Interviewer: The target is the putative host cell surface-exposed lipoprotein Ltp-like HTH region domain-containing protein.

Target sequence: MKKLLSYSVITLSALALVACSSETSTKETASSSSATEKVAASSSQDNIPTDYKTALKKAENYLDTIPMSKEGLRNQLIEFEKYSEEAAQYAVDNIKADWNEQALKKAKDYQETVAMSPEAIRTQLVDFEKFTQEEADYAVANLN

Starting minibinder: MSEIVRRLLAEYEELSAIFKRDVGAGKIPPLERFEALYRKLYAAPDIPEEEKLRNKMINVMQIYTSVIKWMKAQQ

Predicted complex (target, then binder):
């Protein structure tokens, strides 16, 4: 018997190594010039570089209209908006977002766009969209 | 609607039809065309009155590319 609206956990991701690239360039901020203080969680610091602030604003604009995971949003800021890895990391660490709700919104968009089972959607959320397993589980549990 | 967004919407509708046709026939849609439109949508200027429409197209194109990549990985 075959589940028609769901499929087993198959390796979905063609980009299993994205996490590796983000590790190599972290921590070493360009400490220079007056706006050198980068922070793990703080926002609104007087020493925060302008591009960190605009990256955060852009991230807020994206999440207002396009559901994304934290990691997906970080990658989008780098690839399409050309922010530095540091500015993108600052943005996603300081944005006020409910990542469980982001996963749920994306799952609903999958249902509306493609006839996929909840199990298939769970796999896409983790493997392609880069949500955590907990976020994907929350999303699937709250689908109608 | 602006001419730029109108042309993007037309291509979006064409690729959406191709996606439904190919997937319904058990075929894998042509990933490169979907990725190309996805990049054009990001490169398009932000036009405030059309921002929601552009972002909806981006979101759906992201889902399409995700599903196509999954289909290719199952071969």

All structures and binding effects here come from computation, not measurement.

The first round changes the binder's I63, which sits on helix 3 against target D109, Y110 and T113. What does I63L do?

Designer: It is predicted to be harmless, and the starting design remains the parent, the best so far. Leucine meets the same residues, probably because its size and greasiness match isoleucine's.

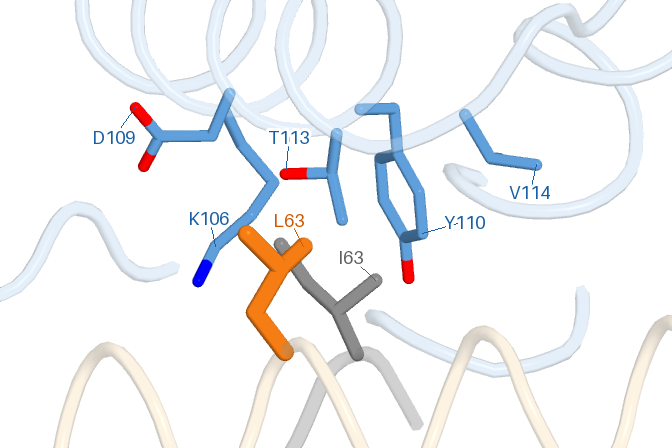
I63L beside target D109, Y110 and T113, with the old side chain gray, the new one orange and target residues blue. Only one of the repeated predictions is pictured each time, with dashes for its possible hydrogen bonds; the description keeps to bonds found in a majority of the models.

Interviewer: What about F19Q, Y64Q and W70V together? These aromatics rest on target V114, T113 and Y7, respectively.

Designer: Computed binding goes down. Binder Q64 keeps its contact, but Q19 and V70 only graze the target, and Q62 loses its hydrogen bond to target E129. Reduced hydrophobic cover may matter, though no single change can be blamed.

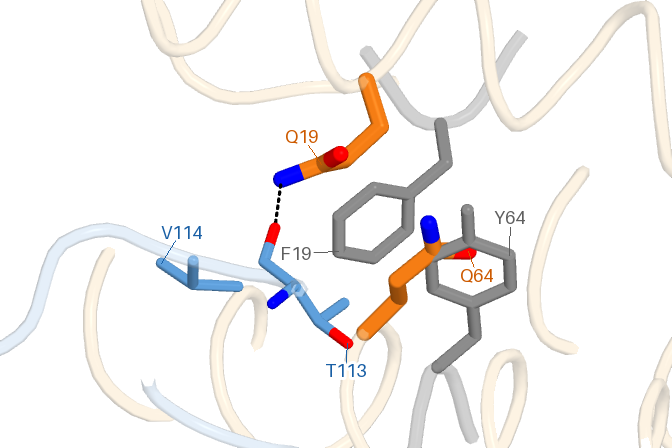
Y64Q and F19Q near target T113 and V114.

Interviewer: And Y38V, I58L and N59H? Binder Y38 touches target F80, I58 and N59 touch target I66, and N59 hydrogen-bonds to target K106 and D109.

Designer: The variant ranks level with the parent. Valine loses F80 and leucine makes only light contact, while histidine bonds to target D109 and the T65 backbone, perhaps compensating.

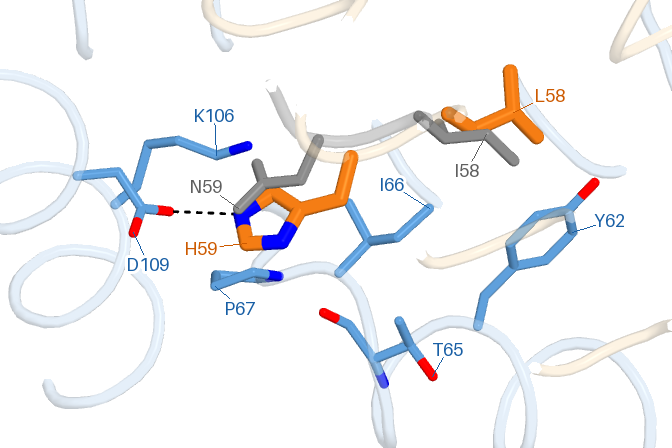
N59H and I58L among target T65, I66, P67 and D109.

Interviewer: S66R replaces a serine that hydrogen-bonds to target Y110 and Q124. What follows?

Designer: Computed binding holds steady. Arginine lies against target F128 and forms a salt bridge with E129, but nearby target K106 shares its charge, and binder Q62 loses its original partners. These effects may cancel.

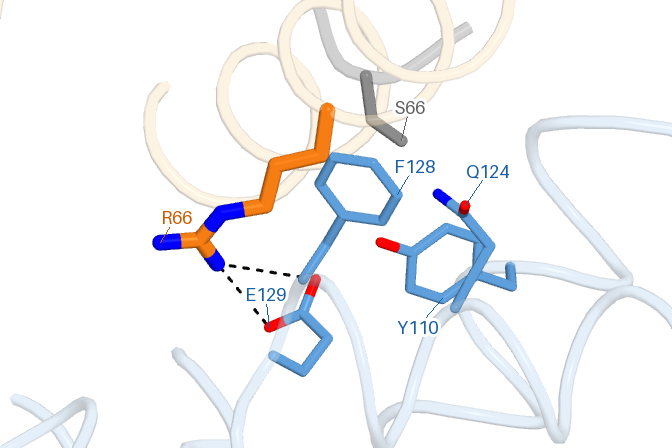
S66R with target Y110, Q124, F128 and E129.

Interviewer: How does I63M fare at the target's D109, Y110 and T113 patch?

Designer: It makes little difference to the prediction. Methionine keeps those contacts and reaches target K106, presumably flexing to fit.

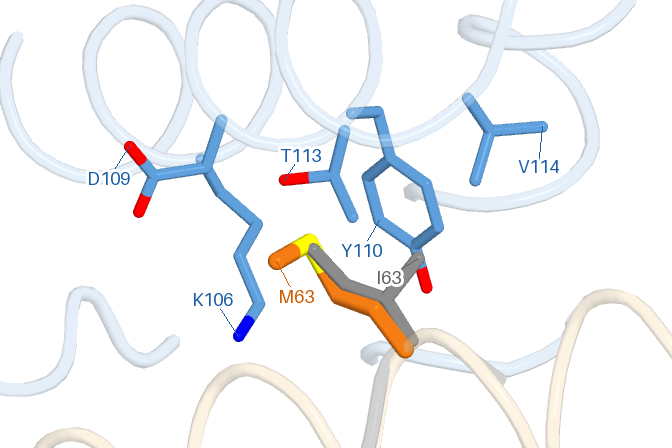
I63M beside target K106, D109, Y110 and T113.

Interviewer: Next come Y38L, R39K and I63Q. The old residues touch target F80, form a salt bridge with target E79 and occupy that same patch, respectively.

Designer: Together they are predicted to be harmless. Binder positions 38 and 39 lose steady contact, suggesting those interactions are dispensable, while glutamine occupies the patch despite being polar.

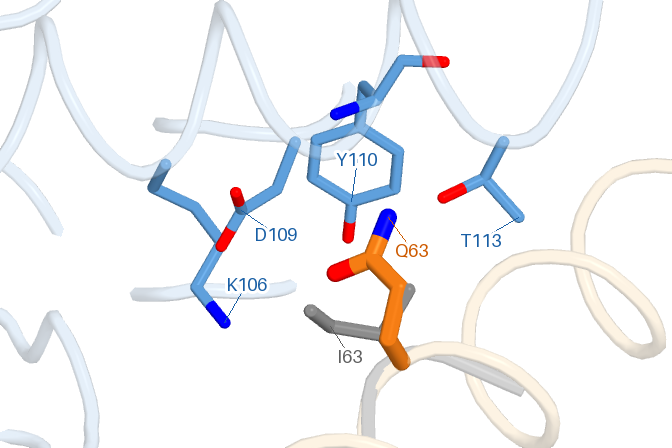
I63Q near target D109, Y110 and T113, with the old binder overlaid on the new pose.

Interviewer: What of Y38F, I63V and A73L? The tyrosine meets target F80, the isoleucine fills its patch, and the alanine has no lasting contact.

Designer: The ranking hardly moves. Phenylalanine brushes F80, leucine finds no partner, and valine retains the patch, so a smaller side chain apparently suffices there.

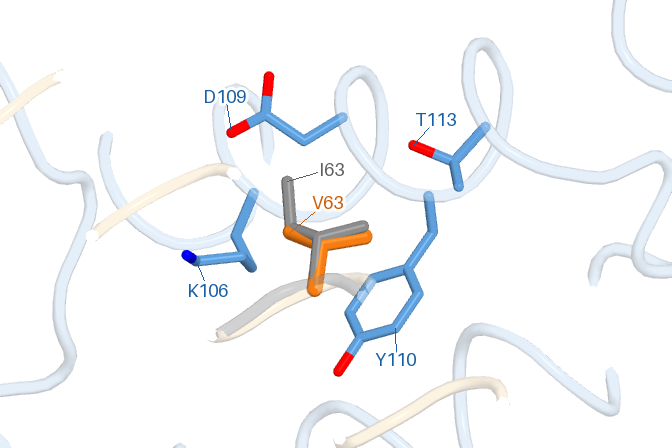
I63V near target D109, Y110 and T113, with the old binder superimposed on the new pose.

Interviewer: Q74S alters a residue near the binder's end with no stable target contact. Does it matter?

Designer: Computed binding is essentially unchanged. Serine doesn't engage the target either, which probably explains it.

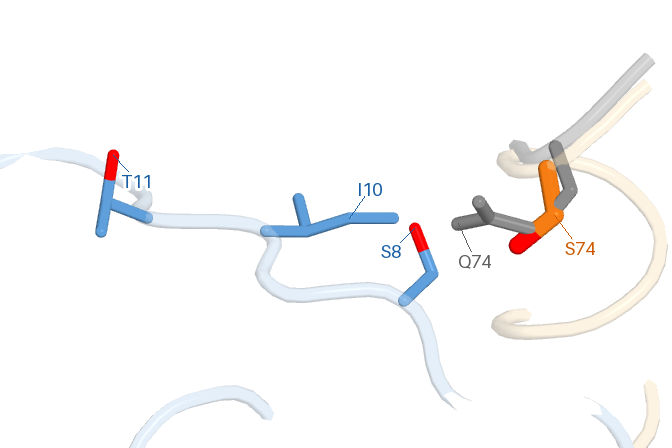
Q74S with target S8, I10 and T11.

Interviewer: Binder Q62 hydrogen-bonds to target K106 and E129. What happens with Q62L?

Designer: It comes out behind in the prediction. Leucine merely skims target I66, and its side chain cannot hydrogen-bond. This charged spot seems to need a polar partner.

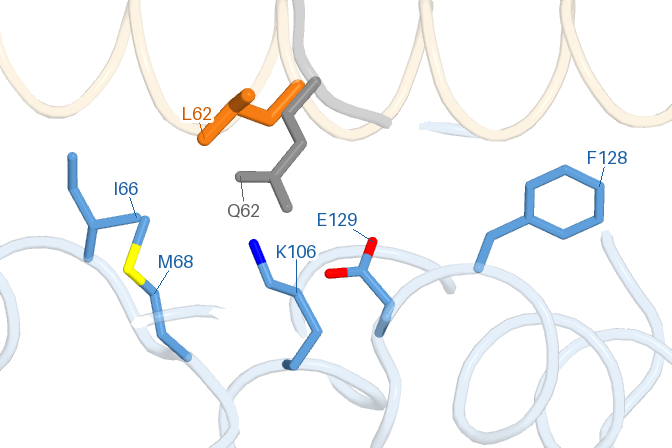
Q62L among target I66, K106 and E129.

Interviewer: Suppose that glutamine changes through Q62R, alongside R33E and Y64M. Binder R33 has no regular partner, and Y64 leans on target T113.

Designer: That combination ranks alongside the parent. Binder E33 stays unengaged and M64 only brushes T113. Arginine forms a salt bridge with target E129 despite neighboring K106, plausibly supplying the polar pairing that leucine lacks.

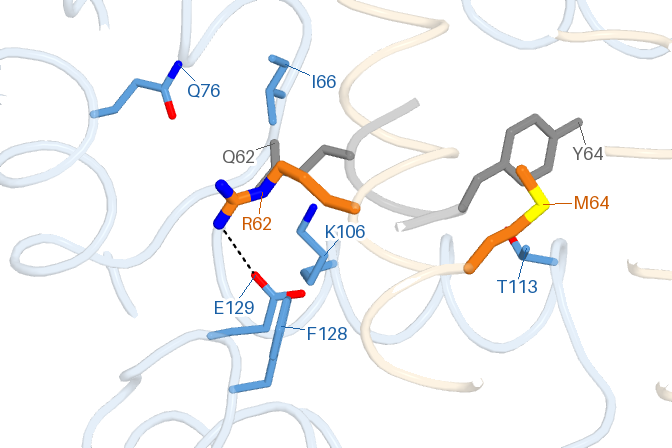
Q62R and Y64M with target K106, T113 and E129.

Interviewer: What does A73F do, where alanine has no firm contact?

Designer: It is predicted to be neutral. The ring reaches L4 near the target's amino terminus, a contact that appears to add little.

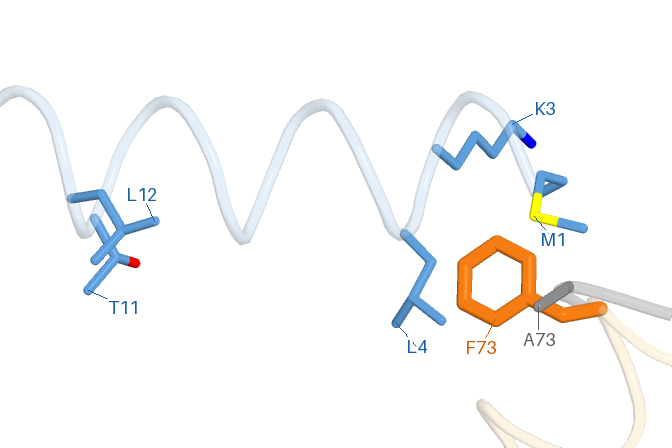
A73F near target M1, K3 and L4.

Interviewer: And I63Y, replacing the isoleucine against target D109, Y110 and T113?

Designer: Computed binding drops sharply. The binder can't be placed reliably, so there are no new contacts to interpret. Since leucine and methionine fit, the bulky, rigid ring is a likely cause.

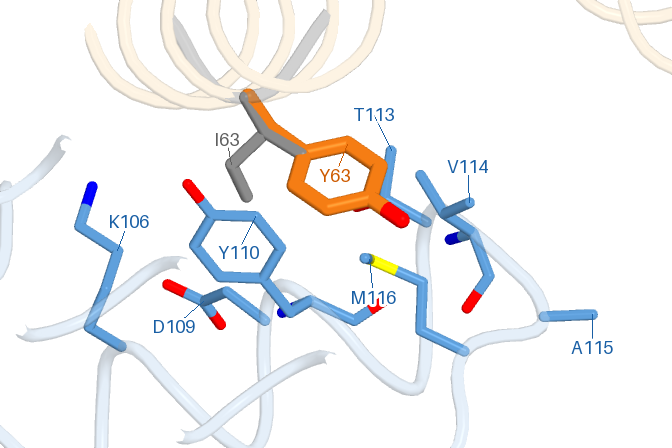
I63Y overlaid on the earlier design's pose, beside target D109, Y110 and T113.

Interviewer: On binder helix 2, Y42 contacts target Y62, Q76 and F80, hydrogen-bonding to Q76. How does Y42H do?

Designer: It comes out ahead in the prediction and becomes the parent. Histidine keeps the Q76 bond and F80 contact. The binder resettles, with its E51 forming a salt bridge to target K58 and its V67 meeting target V114. The smaller ring may permit better seating, although both added contacts also appear in variants that don't improve.

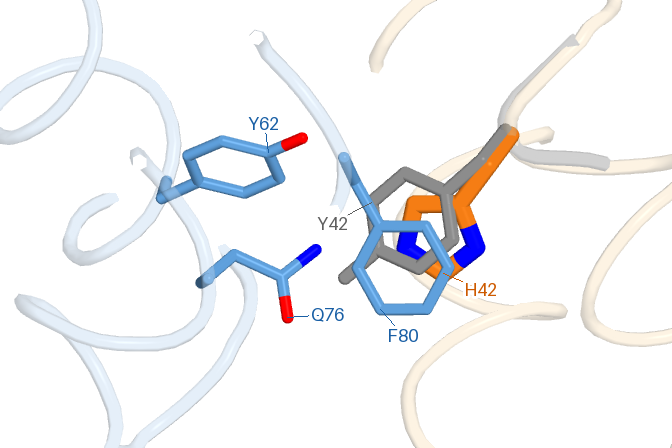
Y42H with target Y62, Q76 and F80, the old binder overlaid on the new pose.

Interviewer: This parent now receives Y38T, K56E and I63R. The tyrosine touches target F80, the lysine has no consistent partner, and the isoleucine's patch now includes target K106.

Designer: The result ranks about the same. Threonine gives up F80, glutamate meets target T65, and arginine forms a salt bridge with target D109 and a hydrogen bond with T113. Repulsion from K106 may offset those gains.

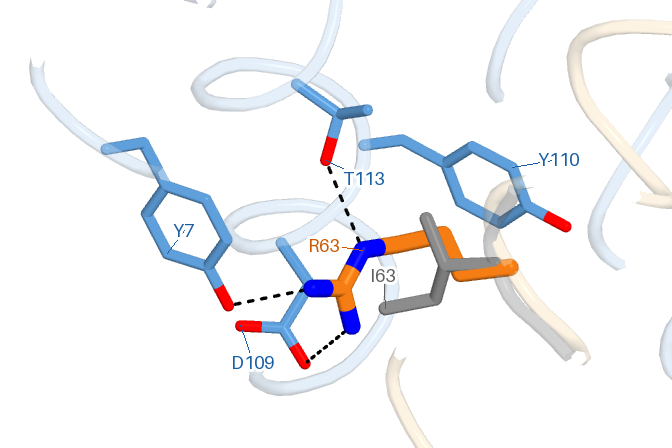
I63R near target D109, Y110 and T113, with the old binder laid over the new pose.

Interviewer: How about V5M, N55Y and A73L? Of these binder residues, only N55 steadily engages the target, hydrogen-bonding to T65 and touching I66.

Designer: Computed binding goes up, and all three join Y42H in the parent. Tyrosine spreads across target N61, Y62, T65 and I66, while methionine makes no steady contact and leucine grazes target F128. The ring's broader packing is the likeliest reason, but no round isolates it.

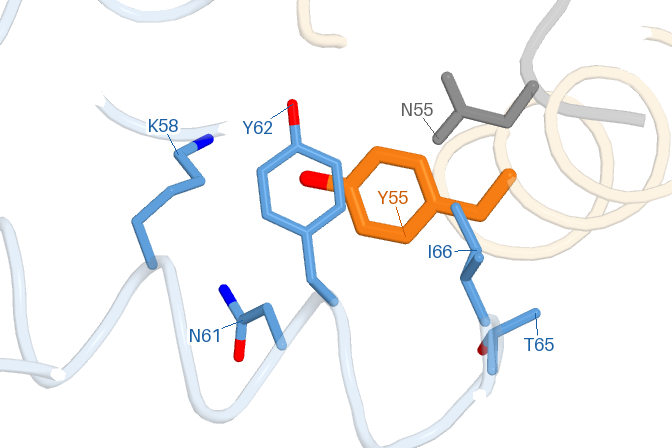
N55Y against target N61, Y62, T65 and I66.

Interviewer: What about E13D, R21M and K56N? The first two sit on helix 1 without target partners, and the lysine lightly touches target L15, A16 and T65.

Designer: They are predicted to be harmless and aren't carried forward. Aspartate and methionine remain unengaged, and asparagine only skims the target, so these positions seem to contribute little.

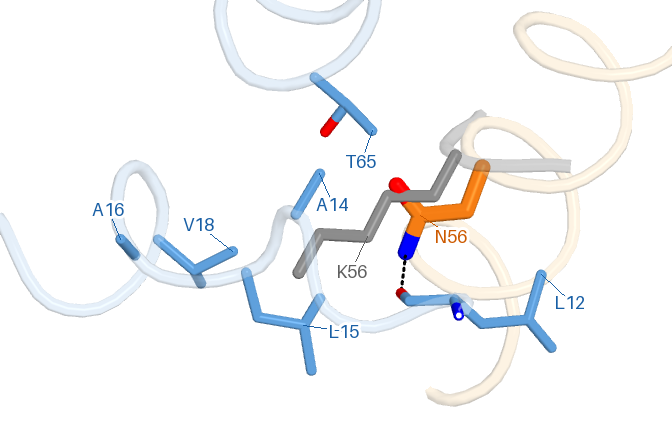
K56N near target A14, L15, A16 and T65.

Interviewer: How does I63Y fare in this parent, where isoleucine touches target K106, D109, Y110 and T113?

Designer: It ranks far lower, again without a trustworthy placement. The repeat suggests that the site itself has trouble accommodating the ring.

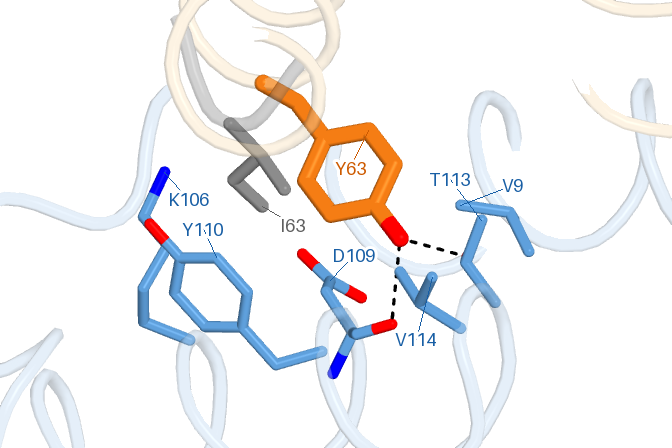
I63Y with target K106, D109, Y110 and T113.

Interviewer: Which design ranks highest overall?

Designer: The one carrying V5M, Y42H, N55Y and A73L. It comes out far ahead of the start, with a confidently predicted interface.

Its sequence is: MSEIMRRLLAEYEELSAIFKRDVGAGKIPPLERFEALYRKLHAAPDIPEEEKLRYKMINVMQIYTSVIKWMKLQQ

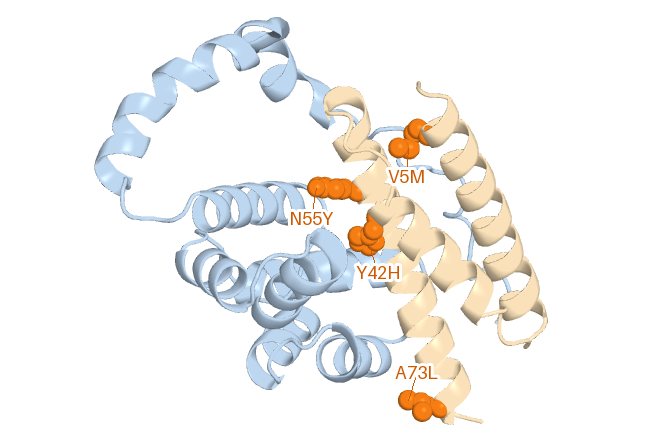
The final complex, with the target pale blue, the binder pale orange and side chains that differ from the start as orange spheres.

Interviewer: So what does this target want from a binder?

Designer: The predictions favor an interface carried by binder helix 3 and supported by helix 2. They prefer histidine to tyrosine at 42, against target Q76 and F80, and probably a broad aromatic at 55, across target N61, Y62, T65 and I66. Position 62 suits a polar side chain that reaches target E129, while 63 accepts compact or flexible ones against target D109, Y110 and T113.

Binder positions 38, 39 and 74 look permissive, and an extra salt bridge doesn't reliably raise computed binding. The predictions argue against leucine at 62, against removing the aromatics at 19, 64 and 70 together, and most strongly against tyrosine at 63.